Interviewer: The target is RNA polymerase sigma factor SigD from Nocardiaceae: MTKLQRPDALDGLEVAARHGGAASKARLYCAVRPLAVRRARVELEPHAAELVADAVCRSVVNSVPGRAASDGSLVRLVHSTTRRLIDRTDSKSRIGLPAEIEALPERLREVLIMRLIVGLDVDDTAVVLGRTHAQVLVEQHRALATLSAVAAAAAS

The starting nanobody, numbered sequentially along its chain, is: QVQLVESGGALVQPGGSLRLSCAASGFTVIFIIMRWYRQAPGKEREWVAAIDKLEGVTTYEDSVKGRFTISRDDARNTVYLQMNSLKPEDTAVYYCAALLLSFGPGPRPRVVYTHWGQGTQVTVSS

The predicted pose of the binder on its target:
Amino acid sequence: MTKLQRPDALDGLEVAARHGGAASKARLYCAVRPLAVRRARVELEPHAAELVADAVCRSVVNSVPGRAASDGSLVRLVHSTTRRLIDRTDSKSRIGLPAEIEALPERLREVLIMRLIVGLDVDDTAVVLGRTHAQVLVEQHRALATLSAVAAAAAS
Amino acid sequence: QVQLVESGGALVQPGGSLRLSCAASGFTVIFIIMRWYRQAPGKEREWVAAIDKLEGVTTYEDSVKGRFTISRDDARNTVYLQMNSLKPEDTAVYYCAALLLSFGPGPRPRVVYTHWGQGTQVTVSS
């Protein structure tokens, strides 16, 4: 059997959903939703984050028939849609980041959120943030080193 | 609050193998850095192995290199320590500690450094 690199990768699920019926669209929905809810939970209280995640999934799945190959990676659309819907959420639904993450320089914080919390791989993180693969590696290393140092200090 | 639960300790013969598990109980968590430690009777607790989530880098104390392997299963929020070629000197209570992100009990995610639970006893003797 030939090894499949990423059979559930968003681009493959997008292709299937474009050509398939309800089952293919449901698989895309289920793959998108964790990305959206994990991203939304960074800034929103749990109920609002669930509502945003569902809205993101509907928007993304409904957009698939109109997308061309030149429209870029679906993960970028998922991220931009999630950001837009979070930004439209009532400020009463907003929560703060954990202090240790909030204290990071913005570039390190963004990489940590994508890599650790959302769970994107290095290449998808680079696409979403407009960074190079190498920048993501350096920035995630620095973010981890900073968090490890803070945790060691708090433990003493 | 998030607790770490070590399991898998047993009595084994020299040269045997054992796999320890460390799992978070309670809320959904993301392990950022996980470490295994051990404490033999009458000795201080010593570091054994570590793994981080993002780089996947594993590090080991010299006496266990080549015999022990740390790994993780992100789907189960579990970290493992595979111990091969066990020696009487490996007899100890094994503990895990972690830097993790917890999504509960409150609405705000928290970065938590958790320390030892009860540990799990590994005994290597003939």

Designer: Every structure and binding outcome here comes from computation, not experiment.

Interviewer: With that nanobody as the template, is a design carrying F31Q, I32E and R110L a worse binder?

Designer: Yes, it is predicted to bind worse, in a different pose. In CDR1, Ile32 rests against target Leu116, whereas Glu32 finds no steady partner, and position 31 goes from grazing Leu116 to grazing target Lys3 and Leu4. Leu110 in CDR3 sits more snugly on target Pro98. A charge may suit Leu116 poorly, but no substitution is isolated.

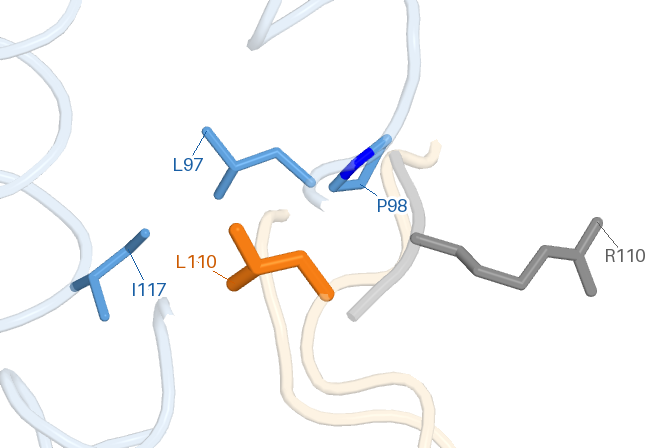
R110L is shown with the old side chain gray, the new one orange, and target Leu97, Pro98 and Ile117 blue. Each close-up shows one of several predicted models, with close polar atoms joined by dashes; some don't hold up in repeat predictions, and the text doesn't count them.

Interviewer: Do F103L, P107Y and R108N strengthen binding?

Designer: No, predicted binding gets far weaker. In the template's CDR3, Phe103 meets target Arg41, Pro107 touches target Pro46, and Arg108 forms a salt bridge with target Glu102. The design cannot be placed reliably, so its contacts are unknown.

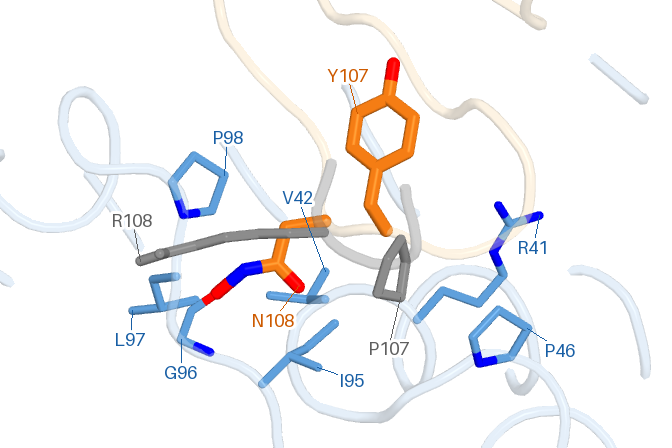
R108N and P107Y are shown with target Arg41, Pro46 and Ile95 through Pro98.

Interviewer: What is the expected effect of F103L alone?

Designer: It is expected to diminish binding. Phe103 lies against target Arg41 and makes a backbone hydrogen bond to it, while Leu103 only brushes it. New contacts, from binder Arg35 to target Ser148 and binder Arg108 to target Ile95, apparently do not compensate.

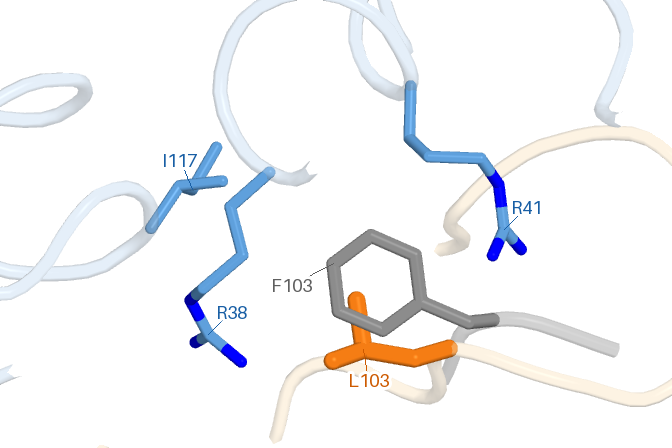
F103L is shown with target Arg38, Arg41 and Ile117.

Interviewer: Does binding rise after I30W and D52R?

Designer: No, it falls sharply in the prediction, and no dependable pose emerges. Ile30 in CDR1 normally touches target Leu116 and Ile117, and Asp52 in CDR2 touches target Leu144. Either bulkier replacement might crowd this hydrophobic surface.

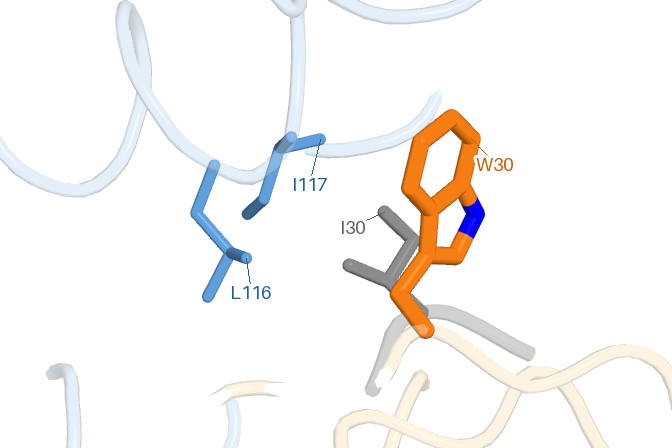
I30W is shown with target Leu116 and Ile117.

Interviewer: Is binding preserved with R108M and H115I?

Designer: No, predicted binding is reduced, and the pose is uncertain. Methionine cannot reproduce Arg108's salt bridge to target Glu102 or its hydrogen bond to the backbone of target Leu97. His115, also in CDR3, has no steady contact, so losing the arginine is the likelier cause, though unproven.

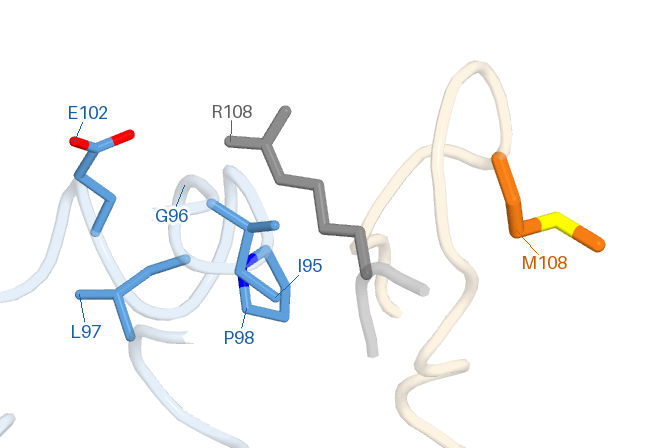
R108M is laid onto the template's pose beside target Leu97, Pro98 and Glu102.

Interviewer: Is the nanobody a worse binder after L101I?

Designer: No, it is predicted to bind better, and this becomes the template. Both side chains at this CDR3 position rest on target Ile117, and binder Ile33 now reaches target Leu144. Isoleucine branches closer to the backbone, which may seat the loop better while keeping it hydrophobic.

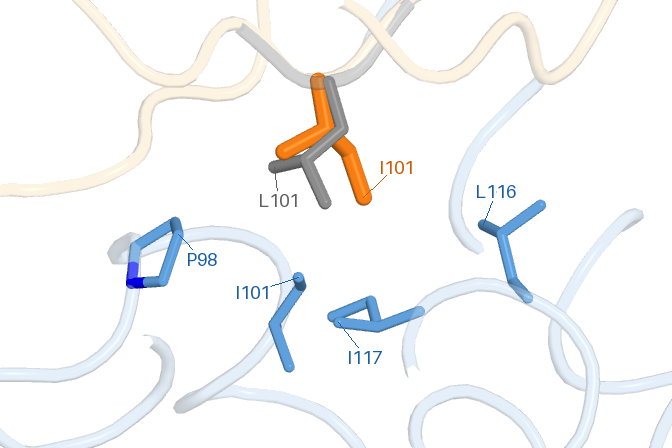
L101I is shown with the target's Pro98, Ile101, Leu116 and Ile117.

Interviewer: Do D52E and V111R strengthen binding?

Designer: Yes, they strengthen predicted binding, and both enter the template. Glu52 keeps the contact with target Leu144. In CDR3, Val111 lies against target Glu100 and Ile101, whereas Arg111 keeps only Glu100 and adds a salt bridge to it.

The pose also shifts. Binder Ile32 gains target Leu144, binder Arg35 hydrogen-bonds to target Ser148, and binder Glu55 pairs with target Arg115, while binder Ile33, Lys53 and Leu54 give up contacts. Better charge pairing may help, but neither substitution earns separate credit.

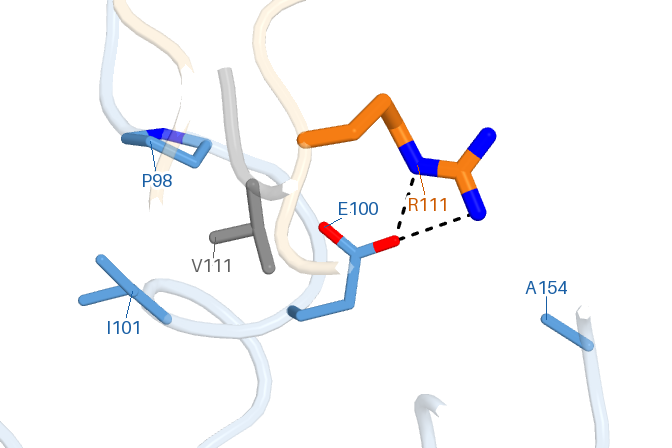
V111R is shown with target Pro98, Glu100, Ile101 and Ala154.

Interviewer: What should F103L, R110G and Y113V do to binding?

Designer: They are expected to diminish it. In this template, Arg110 hydrogen-bonds to the target backbone at Arg41, Val42 and Gly96 and lies along Ile95 and Pro98. Glycine only skims that region, plausibly the main cost. However, binder position 103 also moves from target Pro98 and Ile117 to Arg41, and position 113 loses its faint touch on target Ala151.

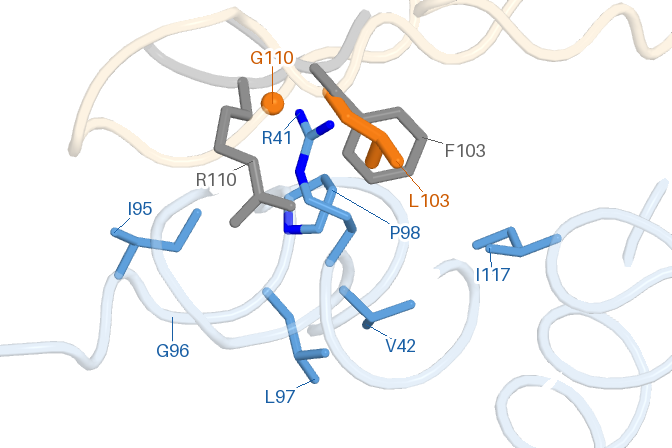
R110G and F103L are shown with target Arg41, Val42, Gly96, Pro98 and Ile117.

Interviewer: Does binding rise with R35K, R110Q and Y113G?

Designer: No, computed binding falls steeply. Lys35 in CDR1 keeps the charge but loses the hydrogen bond to target Ser148, and Gln110 merely grazes target Pro98. Gly113, like the tyrosine, hardly meets target Ala151. Arginine's reach and hydrogen bonding may matter at either site, although binder Glu52 and Phe103 lose packing too.

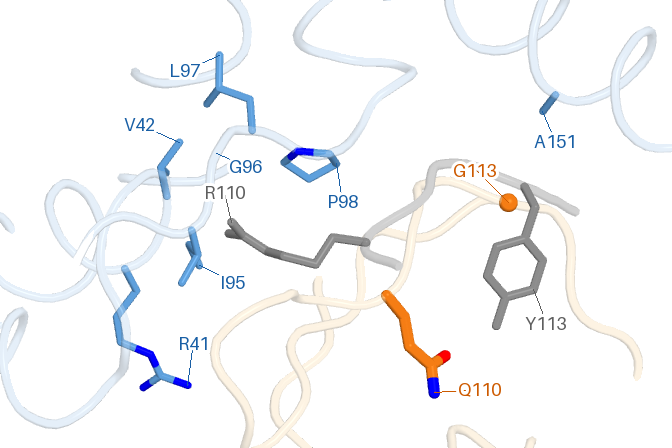
R110Q and Y113G are shown with target Arg41, Val42, Gly96, Pro98 and Ala151.

Interviewer: Is binding preserved with I101G and R111S?

Designer: No, it is predicted to be greatly reduced, with no trustworthy pose. Glycine removes the side chain lying against the target's own Ile101 and Ile117, and may loosen CDR3. Serine cannot form the salt bridge with target Glu100. Either loss could contribute.

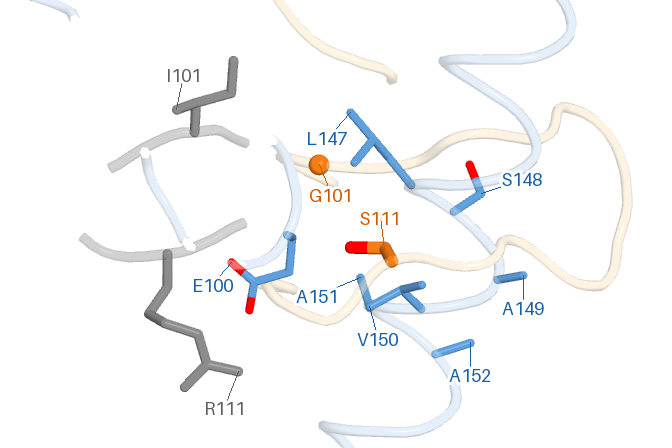
I101G and R111S are laid onto the template's pose beside target Glu100 and Leu147 through Ala152.

Interviewer: Do L99K and R111L make a worse binder than the template?

Designer: Yes, a far worse one in the prediction. Leu99 in CDR3 nestles against target Leu147 and Ser148, which lysine scarcely reaches. Leu111 still touches target Glu100 but cannot pair with its charge. The pose shifts, and binder Arg35 loses Ser148. A charge beside Leu147 is plausibly part of the problem.

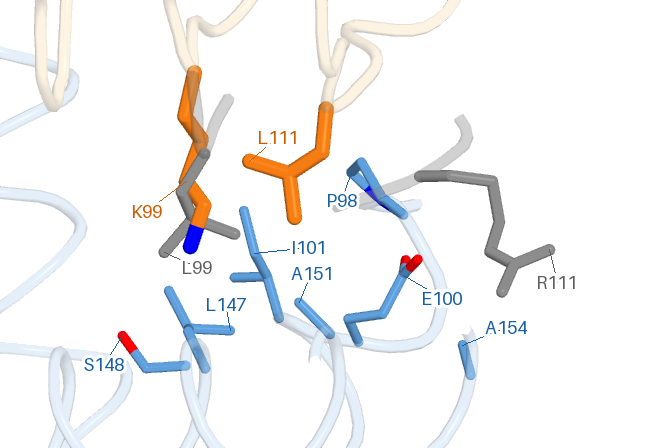
L99K and R111L are shown with target Glu100, Leu147, Ser148 and Ala151.

Interviewer: Does L54H strengthen binding?

Designer: No, modelled binding gets much weaker. Leu54 in CDR2 fits against target Arg115, Leu116 and Gln140. Histidine retains only Leu116, and binder Glu55 loses its hydrogen bond to Gln140. This lone substitution suggests that a flat, polar ring fills the space less well than leucine.

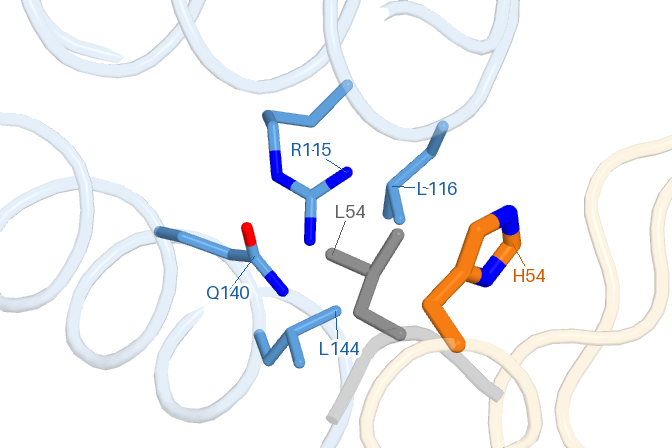
L54H is shown with target Arg115, Leu116, Gln140 and Leu144.

Interviewer: What is the expected effect of I32L, F103L and P109S?

Designer: They are expected to enhance binding, and all join the template. Leu32 keeps target Leu116 and Leu144. Leu103 keeps target Pro98 and Ile117 and adds a backbone hydrogen bond to Arg41. Ser109, like the proline, has no steady contact. Binder Pro105 gains target Pro46, while binder Arg111 lets go of target Glu100.

Since F103L alone is unfavorable in the starting nanobody, its effect probably depends on its surroundings. Removing a proline might let CDR3 settle differently, but that is not isolated.

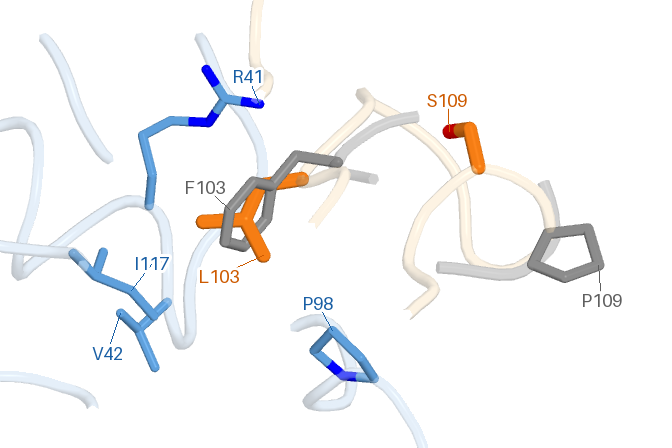
F103L and P109S are shown with target Arg41, Val42, Pro98 and Ile117.

Interviewer: Does binding rise after L32I and I101G?

Designer: No, it is predicted to fall a long way, leaving no reliable pose. Isoleucine at 32 is already compatible with target Leu116 and Leu144 in the previous template. Suspicion therefore falls on glycine, which again removes the side chain facing target Ile101 and Ile117.

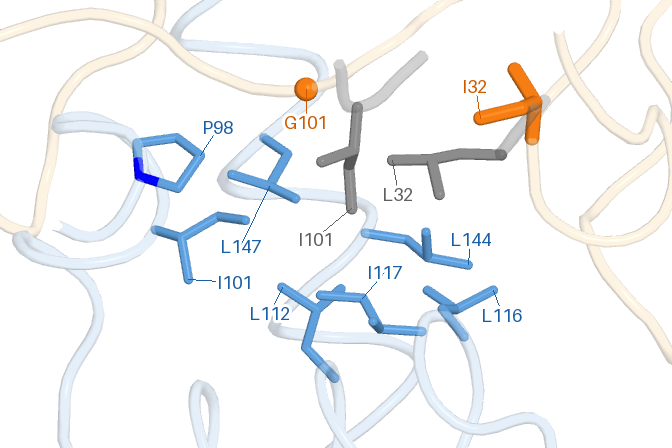
I101G and L32I are laid onto the template's pose beside target Ile101, Leu116, Ile117 and Leu144.

Interviewer: Is binding preserved with G104D?

Designer: Yes, predicted binding is essentially preserved, and the template stays unchanged. Gly104 in CDR3 only brushes target Arg41, and aspartate forms no lasting contact despite its complementary charge. Binder Leu103 loses its bond to Arg41 and its contact with target Ile117, so the contacts do not readily explain the tie.

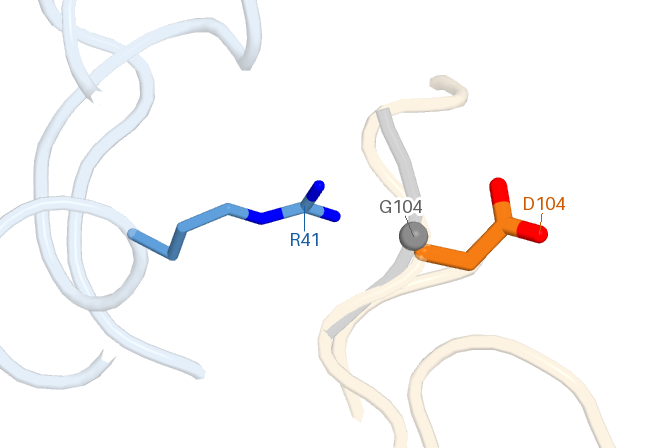
G104D is shown with target Arg41.

Interviewer: Is the nanobody a worse binder after L103F, P105Y and V112I?

Designer: Yes, it is predicted to bind far worse. Phe103 keeps target Ile117 but loses Pro98 and the bond to Arg41. Tyr105 still meets target Pro46. Ile112 retains valine's packing against target Glu100, Ile101 and Leu147, without the backbone hydrogen bond to Glu100. Binder Ile101 also loses target Ile117. Together, the larger side chains may displace CDR3.

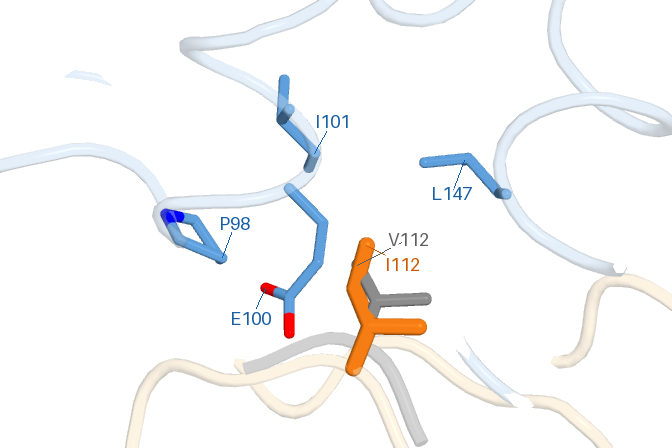
V112I is shown with target Pro98, Glu100, Ile101 and Leu147.

Interviewer: Does T28S strengthen binding?

Designer: No, computed binding gets far weaker, and the pose is unresolved. Thr28 in CDR1 only grazes target Arg41, so the contacts do not explain why losing a methyl group costs so much.

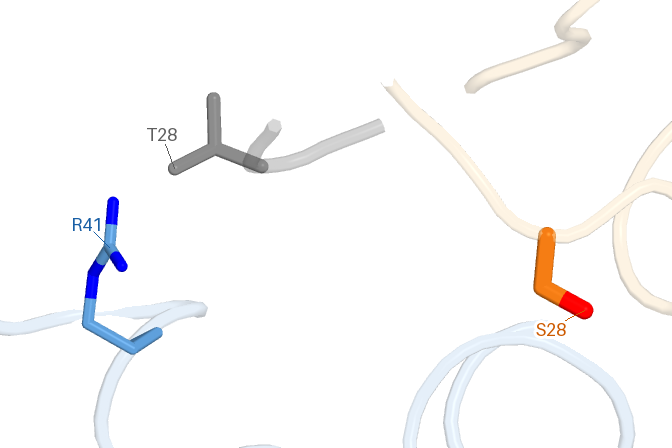
T28S is laid onto the template's pose beside target Arg41.

Interviewer: Which design is best overall?

Designer: The one carrying I32L, D52E, L101I, F103L, P109S and V111R, which has a confidently modelled interface and is predicted to bind far better than the start: QVQLVESGGALVQPGGSLRLSCAASGFTVIFLIMRWYRQAPGKEREWVAAIEKLEGVTTYEDSVKGRFTISRDDARNTVYLQMNSLKPEDTAVYYCAALLISLGPGPRSRRVYTHWGQGTQVTVSS

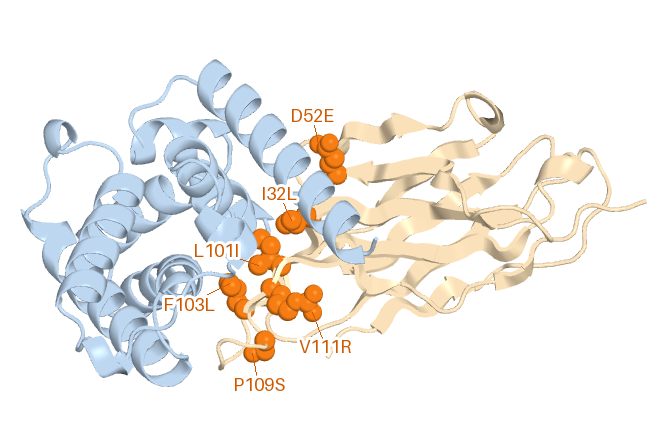
The final complex shows the target in pale blue and the binder in pale orange, with side chains that differ from the start as orange spheres.

Interviewer: What does this target want from a binder?

Designer: The predictions favor aliphatic side chains against its helices. Binder Leu32 covers target Leu116 and Leu144, and binder Leu54 meets target Arg115, Leu116 and Gln140. In CDR3, Leu99, Ile101 and Val112 share the surface formed by target Ile101, Ile117 and Leu147. Leu103 suits target Pro98 and Ile117 in the final loop, and Pro105 rests on target Pro46.

They also favor long polar side chains around that core: binder Arg35 for target Ser148, binder Glu55 for target Arg115 and Gln140, and binder Arg110 for the target backbone at Arg41, Val42 and Gly96. The salt bridge from binder Arg111 appears dispensable.

In the binder, the predictions argue most directly against histidine at 54 and serine at 28. Combined substitutions also caution against glycine at 101, glutamate at 32, lysine at 99, replacing Arg110, and enlarging several CDR3 side chains at once.